Engineer: A phenylalanine on a helix stands out at this site, with aliphatic and charged residues nearby. The target is a Response regulatory domain-containing protein from Bradyrhizobium: MRNELLVIEDADVHLSILRKIAAQAGFNTTGVTSVDAAYDVLQNRHFDCVTLDLSLGERSGTEVLDRLALLKFRGPVLIISASEEDALSASVRIGNFLDLNVYPPFAKPIDLTLLRQTLKQIAQGTDRQRLVRAAGW

The starting nanobody, numbered sequentially rather than by an antibody scheme, is: QVQLVESGGGLVQSGDSLRLSCTASGRTFRILLMGWYRQAPGKRRELVADIFTTGITNYADSVKGRFTISRDNTKDTVYLQMNSLKPEDTAVYYCNAHSFSAPGSYWGKGTQVTVSS

Co-folded model of the target and the binder:
């Protein structure tokens, strides 16, 4: 089994950077550039983690949080934003209100070292859970 | 589009009370979170209080016990009761609302609150 990351980001350059960082942390990455594309892949595939850029053109990142909650997504949600600190804090509180597993957010410019470390810790936790289940413990 | 209109600001003395209100109009469907931010000259804008549709509230430490946020979901209106006002509360107070719709976050034009000693 491989760790699966969904990257929700509308800028190709940011997507390329995130794919590289995620691969270094042990994730296979699926990138989508819109809210509707995110909804489609989430309904059809399993993901262990989601990174969410709040700036998705004319659509809002809060719309994605609502859809994750409707789908009962339980994995880590990593919010990335250039938004003001207060708007970013509100998005975290909304995610928590919706009972999502929202991590401390990443402000742009992204600390790529911290992001890689965070993703690696997530992947290690997922690997341990798979090993426990496979061993029948 | 959603438009937010604040009212209730003004000039008062230390120890006085004010009540702010903010009404959302336009396409107001699914406004999950409404609240108040303030910005004093030369300072960063800071959260004062917000309230979810369910009534769950959050307050800045500096206003706990003095300010009370409430909301009327049938009117898409949020209120901030500000008691025991201090000169440090002097700021422009902005209404904010978050919805599931794009753009998702809306801001009022602000209302001035001035507290003299």
């Amino acid at each position: 089994m491989r760790n699966e990351l969904l990257v929700i980001e509308d800028a190709d350059v940011h997507l390329s950077i995130l794919r590289k960082i995620a691969a270094q942390a042990g994730f296979n990455t699926t990138g989508v550039t819109s809210v509707d594309a995110a909804y489609d892949v989430l309904q059809n595939r399993h993901f262990d983690c989601v990174t969410l850029d709040l700036s998705l053109g004319e659509r809002s990142g809060t719309e994605v949080l609502d859809r994750l909650a409707l789908l009962k997504f339980r994995g880590p949600v990593l919010i990335i934003s250039a938004s003001e600190e207060d708007a970013l804090s509100a998005s975290v509180r909304i995610g928590n209100f919706l009972d999502l597993n929202v991590y401390p957010p990443f402000a742009k410019p992204i600390d790529l070292t911290l992001l890689r470390q965070t993703l690696k810790q997530i992947a290690q936790g997922t690997d341990r859970q798979r090993l426990v289940r496979a061993a029948g413990w | 589009q959603v438009q937010l209109v604040e009212s209730g600001g003004g000039l008062v003395q230390s120890g006085d009370s004010l009540r702010l209100s903010c009404t959302a109009s336009g396409r107001t469907f699914r406004i999950l979170l409404m609240g108040w931010y303030r910005q004093a000259p030369g300072k960063r804008r800071e959260l004062v209080a917000d309230i979810f549709t369910t009534g769950i509230t959050n307050y800045a430490d500096s206003v706990k016990g003095r300010f009370t946020i409430s909301r009327d979901n049938t009117k898409d209106t949020v209120y901030l009761q500000m008691n025991s006002l201090k000169p440090e509360d002097t700021a422009v107070y902005y209404c904010n609302a978050h919805s599931f719709s794009a753009p998702g976050s809306y801001w009022g034009k602000g209302t001035q609150v001035t507290v003299s000693s």

Analyst: Every structure and binding effect here is computed, not measured.

Engineer: Binder H98, in CDR3, rests on target A90 and I94, and S99 grazes T62. Do H98Y and S99G together improve, impair or maintain binding?

Analyst: They likely impair it. No dependable pose emerges; glycine may loosen the loop, but neither replacement is isolated.

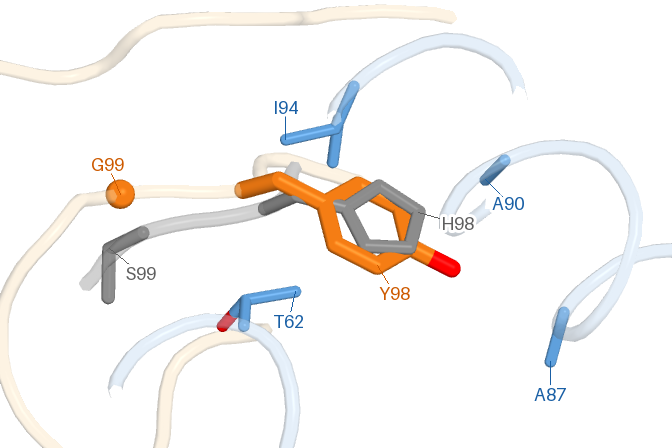
H98Y and S99G near target T62, A90 and I94, with old side chains gray, new ones orange and target residues blue. The close-ups each come from a single predicted structure, whose polar contacts are dashed; the text counts only contacts that most of the models share.

Engineer: CDR1's L32 contacts target I94 and F97, and CDR2's T54 contacts F97. L32V with T54N would impair recognition. True?

Analyst: Not true; predicted recognition improves greatly, making this the working design. Both new residues touch F97, binder F100 gains target T62, and A102 gains a backbone hydrogen bond to E63. Smaller valine may let CDR3 settle, though credit is shared.

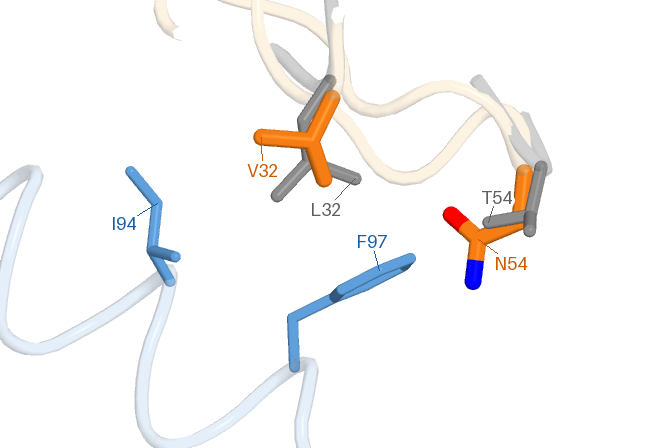
L32V and T54N beside target I94 and F97.

Engineer: S99 skims target T62, while F100 covers T62, D66 and L98. Does S99N with F100N hold the target more firmly?

Analyst: No, far less firmly in the model, with no reliable pose. Asparagine probably cannot replace the ring's hydrophobic contact.

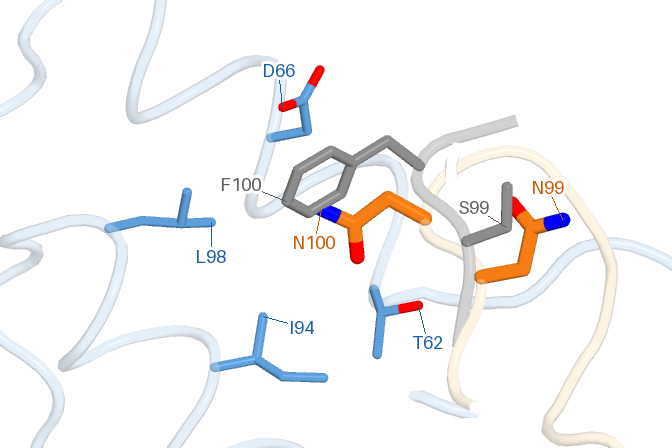
F100N and S99N near target T62, D66, I94 and L98.

Engineer: CDR1's L33 sits on target I94, and S101 brushes E63. How does affinity change with L33Y and S101V?

Analyst: Predicted affinity falls sharply. The binder shifts: Y33 meets target V92, and V101 grazes Y103 and Q121. Framework Y37 loses target D86, and F100 loses T62 and D66. Tyrosine may not fit leucine's space.

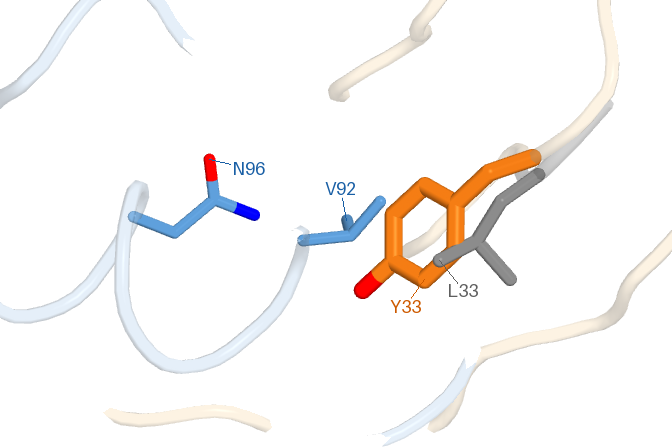
L33Y near target V92 and N96, with the old binder overlaid on the variant's pose.

Engineer: CDR2's D50 forms a salt bridge with target R93, S99 grazes T62, and A102 contacts R59 and E63. Is binding diminished with D50N, S99D and A102D?

Analyst: Yes, the prediction is severely diminished binding and an uncertain pose. Plausibly, neutralizing D50 costs the bridge while target E63 and D66 repel the new aspartates.

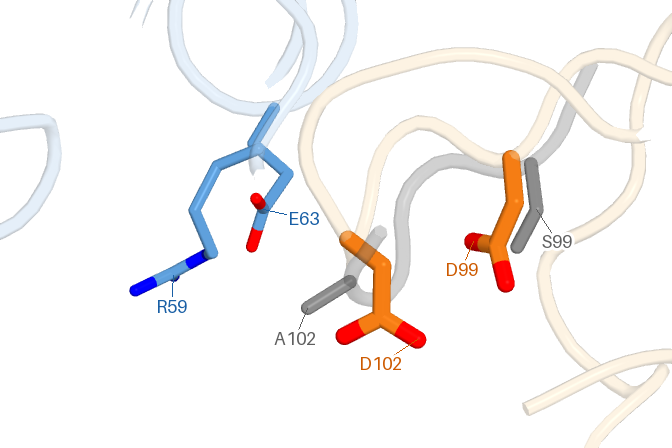
A102D and S99D near target R59 and E63, overlaid on the earlier pose.

Engineer: Do L33K and D50N, replacing the contacts with target I94 and R93, affect binding?

Analyst: They seem to: modelled binding weakens greatly, without a settled pose. The pair removes an acid and adds a positive charge near R93, a likely mismatch.

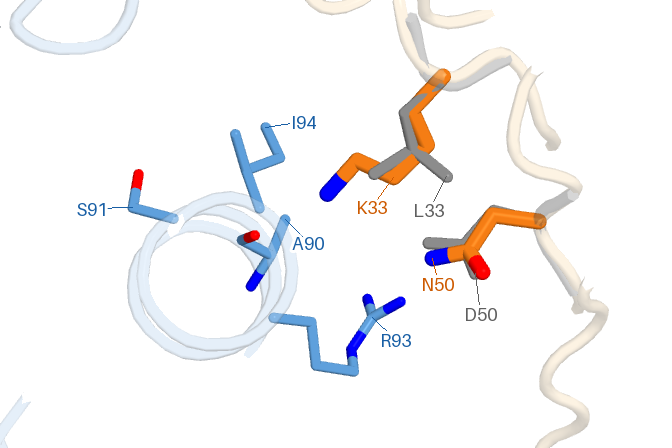
L33K and D50N near target R93 and I94, overlaid on the earlier pose.

Engineer: N54 touches target F97, and S99 skims T62. What is your estimate for N54R with S99N?

Analyst: They likely impair binding badly. Both contacts persist, but CDR3 loses backbone hydrogen bonds to target E63 and S60, suggesting a disturbed loop.

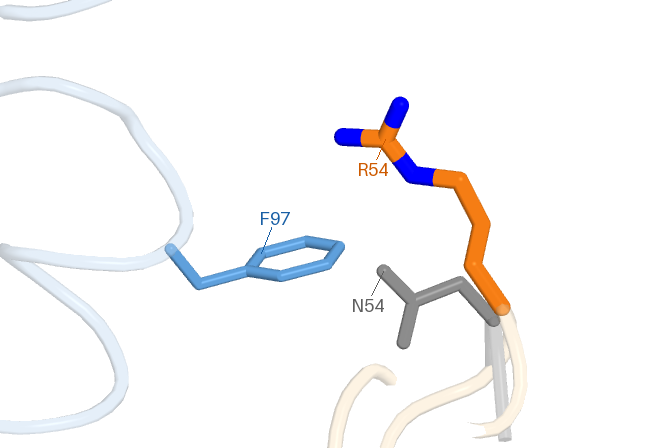
N54R beside target F97.

Engineer: V32 lies against target F97, and H98 against I94. Would V32M with H98V impair recognition?

Analyst: Yes, predicted recognition suffers greatly, and placement is uncertain. Valine may be too short to reach I94, or methionine may crowd F97.

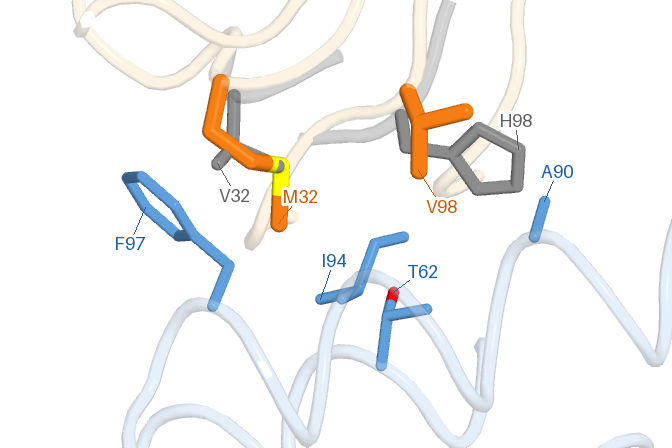
H98V and V32M near target A90, I94 and F97.

Engineer: L33 contacts target I94, and P103 shares a backbone hydrogen bond with S60. Is the hold firmer with L33F and P103F?

Analyst: No, it is predicted to be far looser, with no convincing pose. Losing proline while adding two rings may distort the loops.

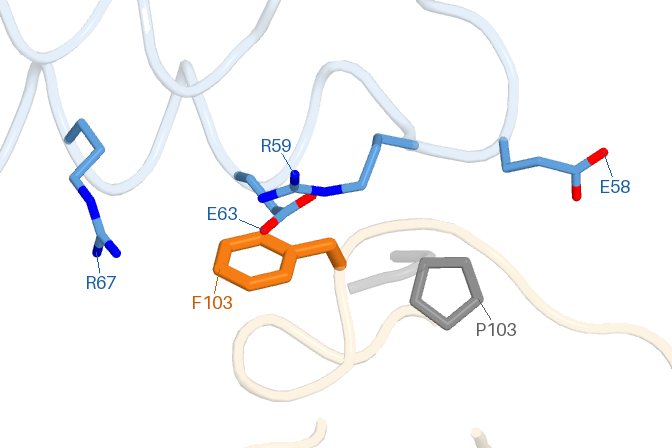
P103F near target E58, R59 and E63, overlaid on the earlier pose.

Engineer: CDR2's N58 leans on target R93. Describe the effect of N58K plus L33F, again at the I94 contact.

Analyst: Predicted affinity falls. F33 reaches A90 as well as I94, and H98 gains a hydrogen bond to target T62, but the backbone bonds to E63 and S60 disappear. So the ring can fit, while K58 against R93 may bring repulsion.

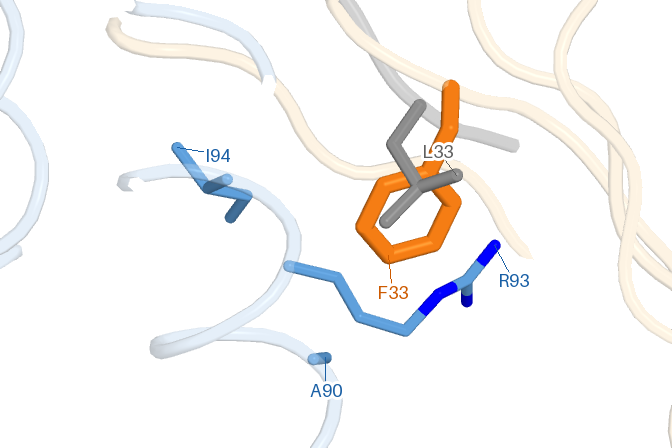
L33F beside target A90, R93 and I94.

Engineer: N54 touches target F97; CDR3's G104 and S105 graze S60, and G104 also T62. Is binding diminished with N54D, G104R and S105R?

Analyst: Yes, heavily, the model suggests, and no pose is trustworthy. Two arginines may crowd the loop near target R59, and aspartate is a poor partner for F97.

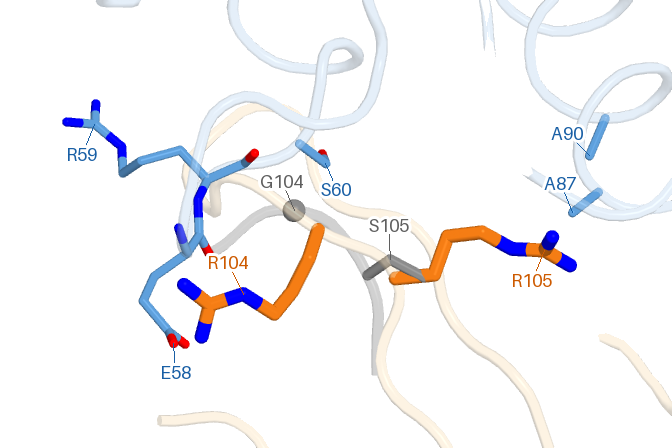
G104R and S105R near target E58, R59 and S60, overlaid on the earlier pose.

Engineer: CDR1's R30 pairs with target D66, and CDR2's F52 spans R93, I94 and F97. Do R30T and F52M affect binding?

Analyst: Apparently: predicted binding weakens. T30 loses the salt bridge and M52 misses I94, which probably outweighs small packing gains nearby.

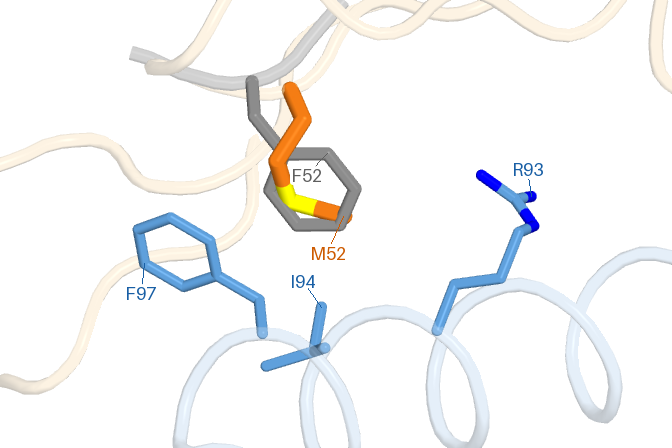
F52M beside target R93, I94 and F97.

Engineer: H98 contacts target I94, and F100 covers T62, D66 and L98. Estimate the effect of H98Y with F100L.

Analyst: They likely improve binding, and both join the working design. Y98 spans A90 and I94, while L100 keeps D66 and L98. S99 gains a backbone hydrogen bond to T62, though those to E63 and S60 go. Leucine may make room for tyrosine, whose earlier setback could reflect S99G or its other neighbors.

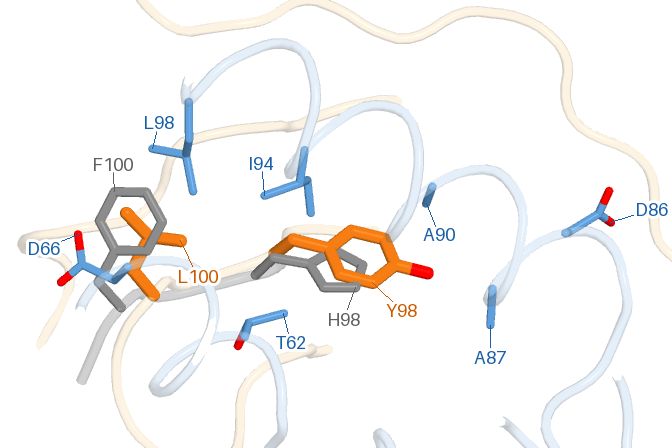
F100L and H98Y among target D66, A90, I94 and L98.

Engineer: S101 brushes target E63, P103 now just brushes S60, and S105 has no lasting contact. S101G, P103R and S105Q would impair recognition. True?

Analyst: Not true; predicted recognition improves, and all three carry forward. They still make little or no contact, but A102 gains a backbone hydrogen bond with target S60. Adding glycine and removing proline may let the loop adjust.

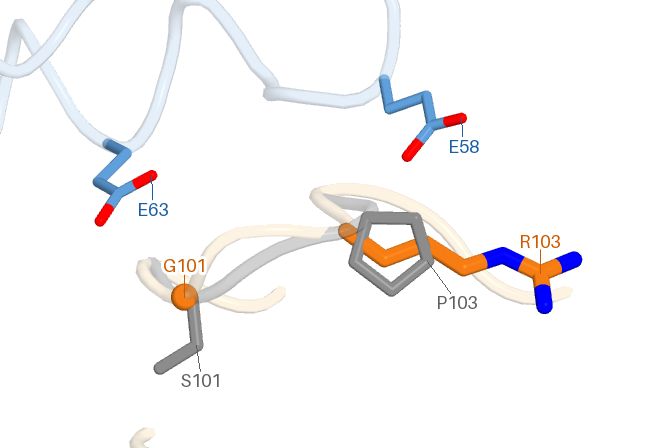
S101G and P103R near target E58 and E63.

Engineer: N58 rests on target R93, and S99 bonds to T62. Do N58F and S99L give a firmer hold?

Analyst: No, a much weaker one is expected. F58 keeps R93, but L99 disengages and A102 loses target R59 and S60. Leucine may displace the loop.

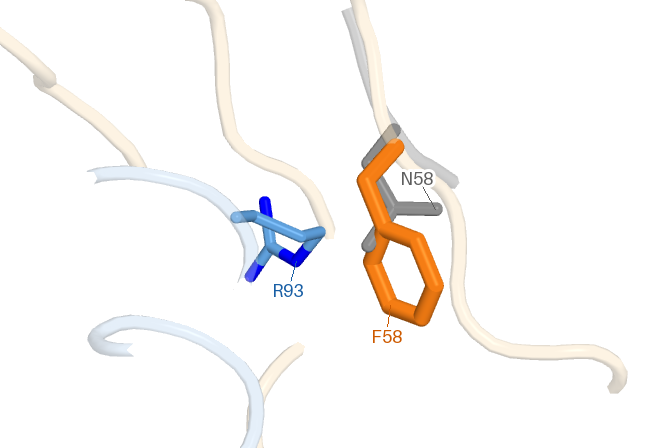
N58F beside target R93.

Engineer: Y98 covers target A90 and I94; L100 meets D66 and the target's L98. How does affinity respond to Y98L with L100I?

Analyst: Predicted affinity drops steeply, leaving no clear pose. Both replacements are hydrophobic, so shape probably matters: the ring is gone, and isoleucine branches nearer the backbone.

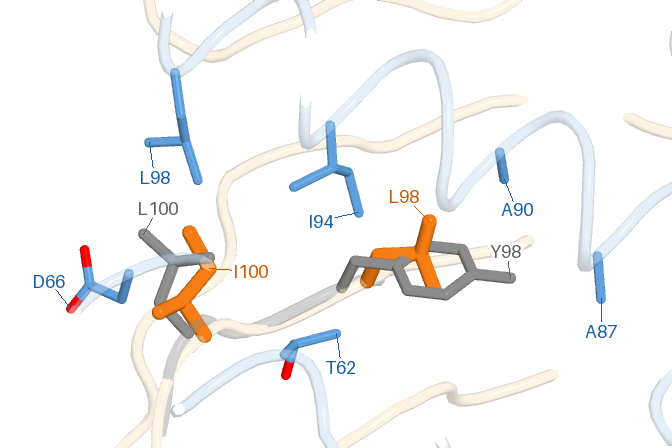
L100I and Y98L among target D66, A90, I94 and L98.

Engineer: L100 touches target D66 and L98, while A102 contacts R59 and S60. Is binding diminished with L100Y and A102R?

Analyst: Yes, it is predicted to be. Those contacts survive, but R102 puts positive charge close to target R59, a plausible penalty.

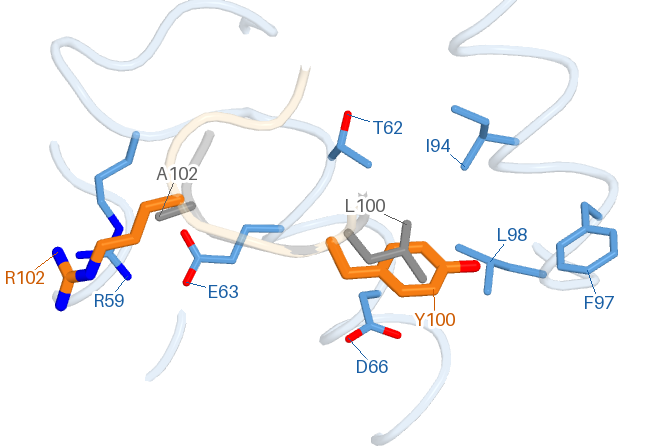
L100Y and A102R near target R59, D66 and L98.

Engineer: F52 spans target R93, I94 and F97, and G101 skims S60 and E63. Do F52L and G101K affect binding?

Analyst: They seem to: computed binding weakens. K101 forms a salt bridge with target D66, but L52 keeps only F97, and A102 leaves R59. The new bridge and extra packing elsewhere apparently cannot repay those losses.

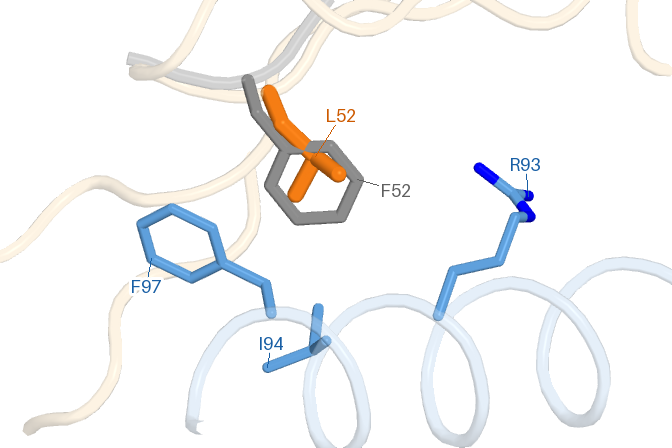
F52L beside target R93, I94 and F97.

Engineer: Which design is best overall, and what does this target want?

Analyst: The best carries L32V, T54N, H98Y, F100L, S101G, P103R and S105Q, and is predicted to bind far better than the start: QVQLVESGGGLVQSGDSLRLSCTASGRTFRIVLMGWYRQAPGKRRELVADIFTNGITNYADSVKGRFTISRDNTKDTVYLQMNSLKPEDTAVYYCNAYSLGARGQYWGKGTQVTVSS

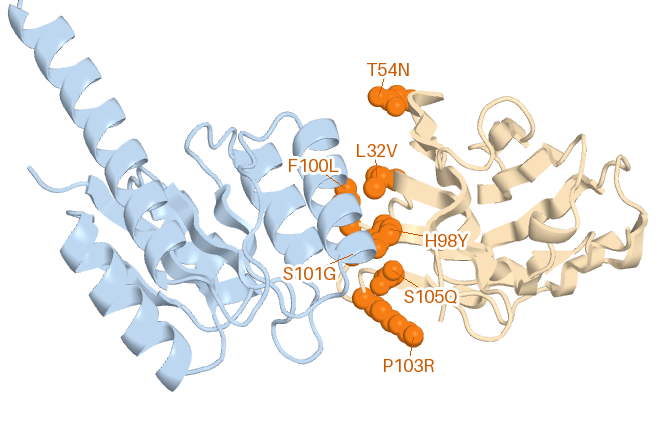
The final complex, target pale blue and binder pale orange, with changed side chains as orange spheres.

Analyst: The predictions favor close hydrophobic cover of target A90, I94, F97 and L98. On the binder, that means aromatic F52 and Y98, aliphatic V32, L33 and L100, and neutral N54, with framework Y37 against target D86. Around that patch, they favor binder D50 paired with target R93, R30 paired with D66, and small residues at binder positions 99, 101 and 102, in a loop whose backbone bonds to target T62 and S60.

They disfavor losing those rings or salt bridges, replacing S99, putting polar groups at binder positions 33 or 100, and placing positive charge against target R59 or R93. Since the replacements come in groups, each single-position preference remains an inference.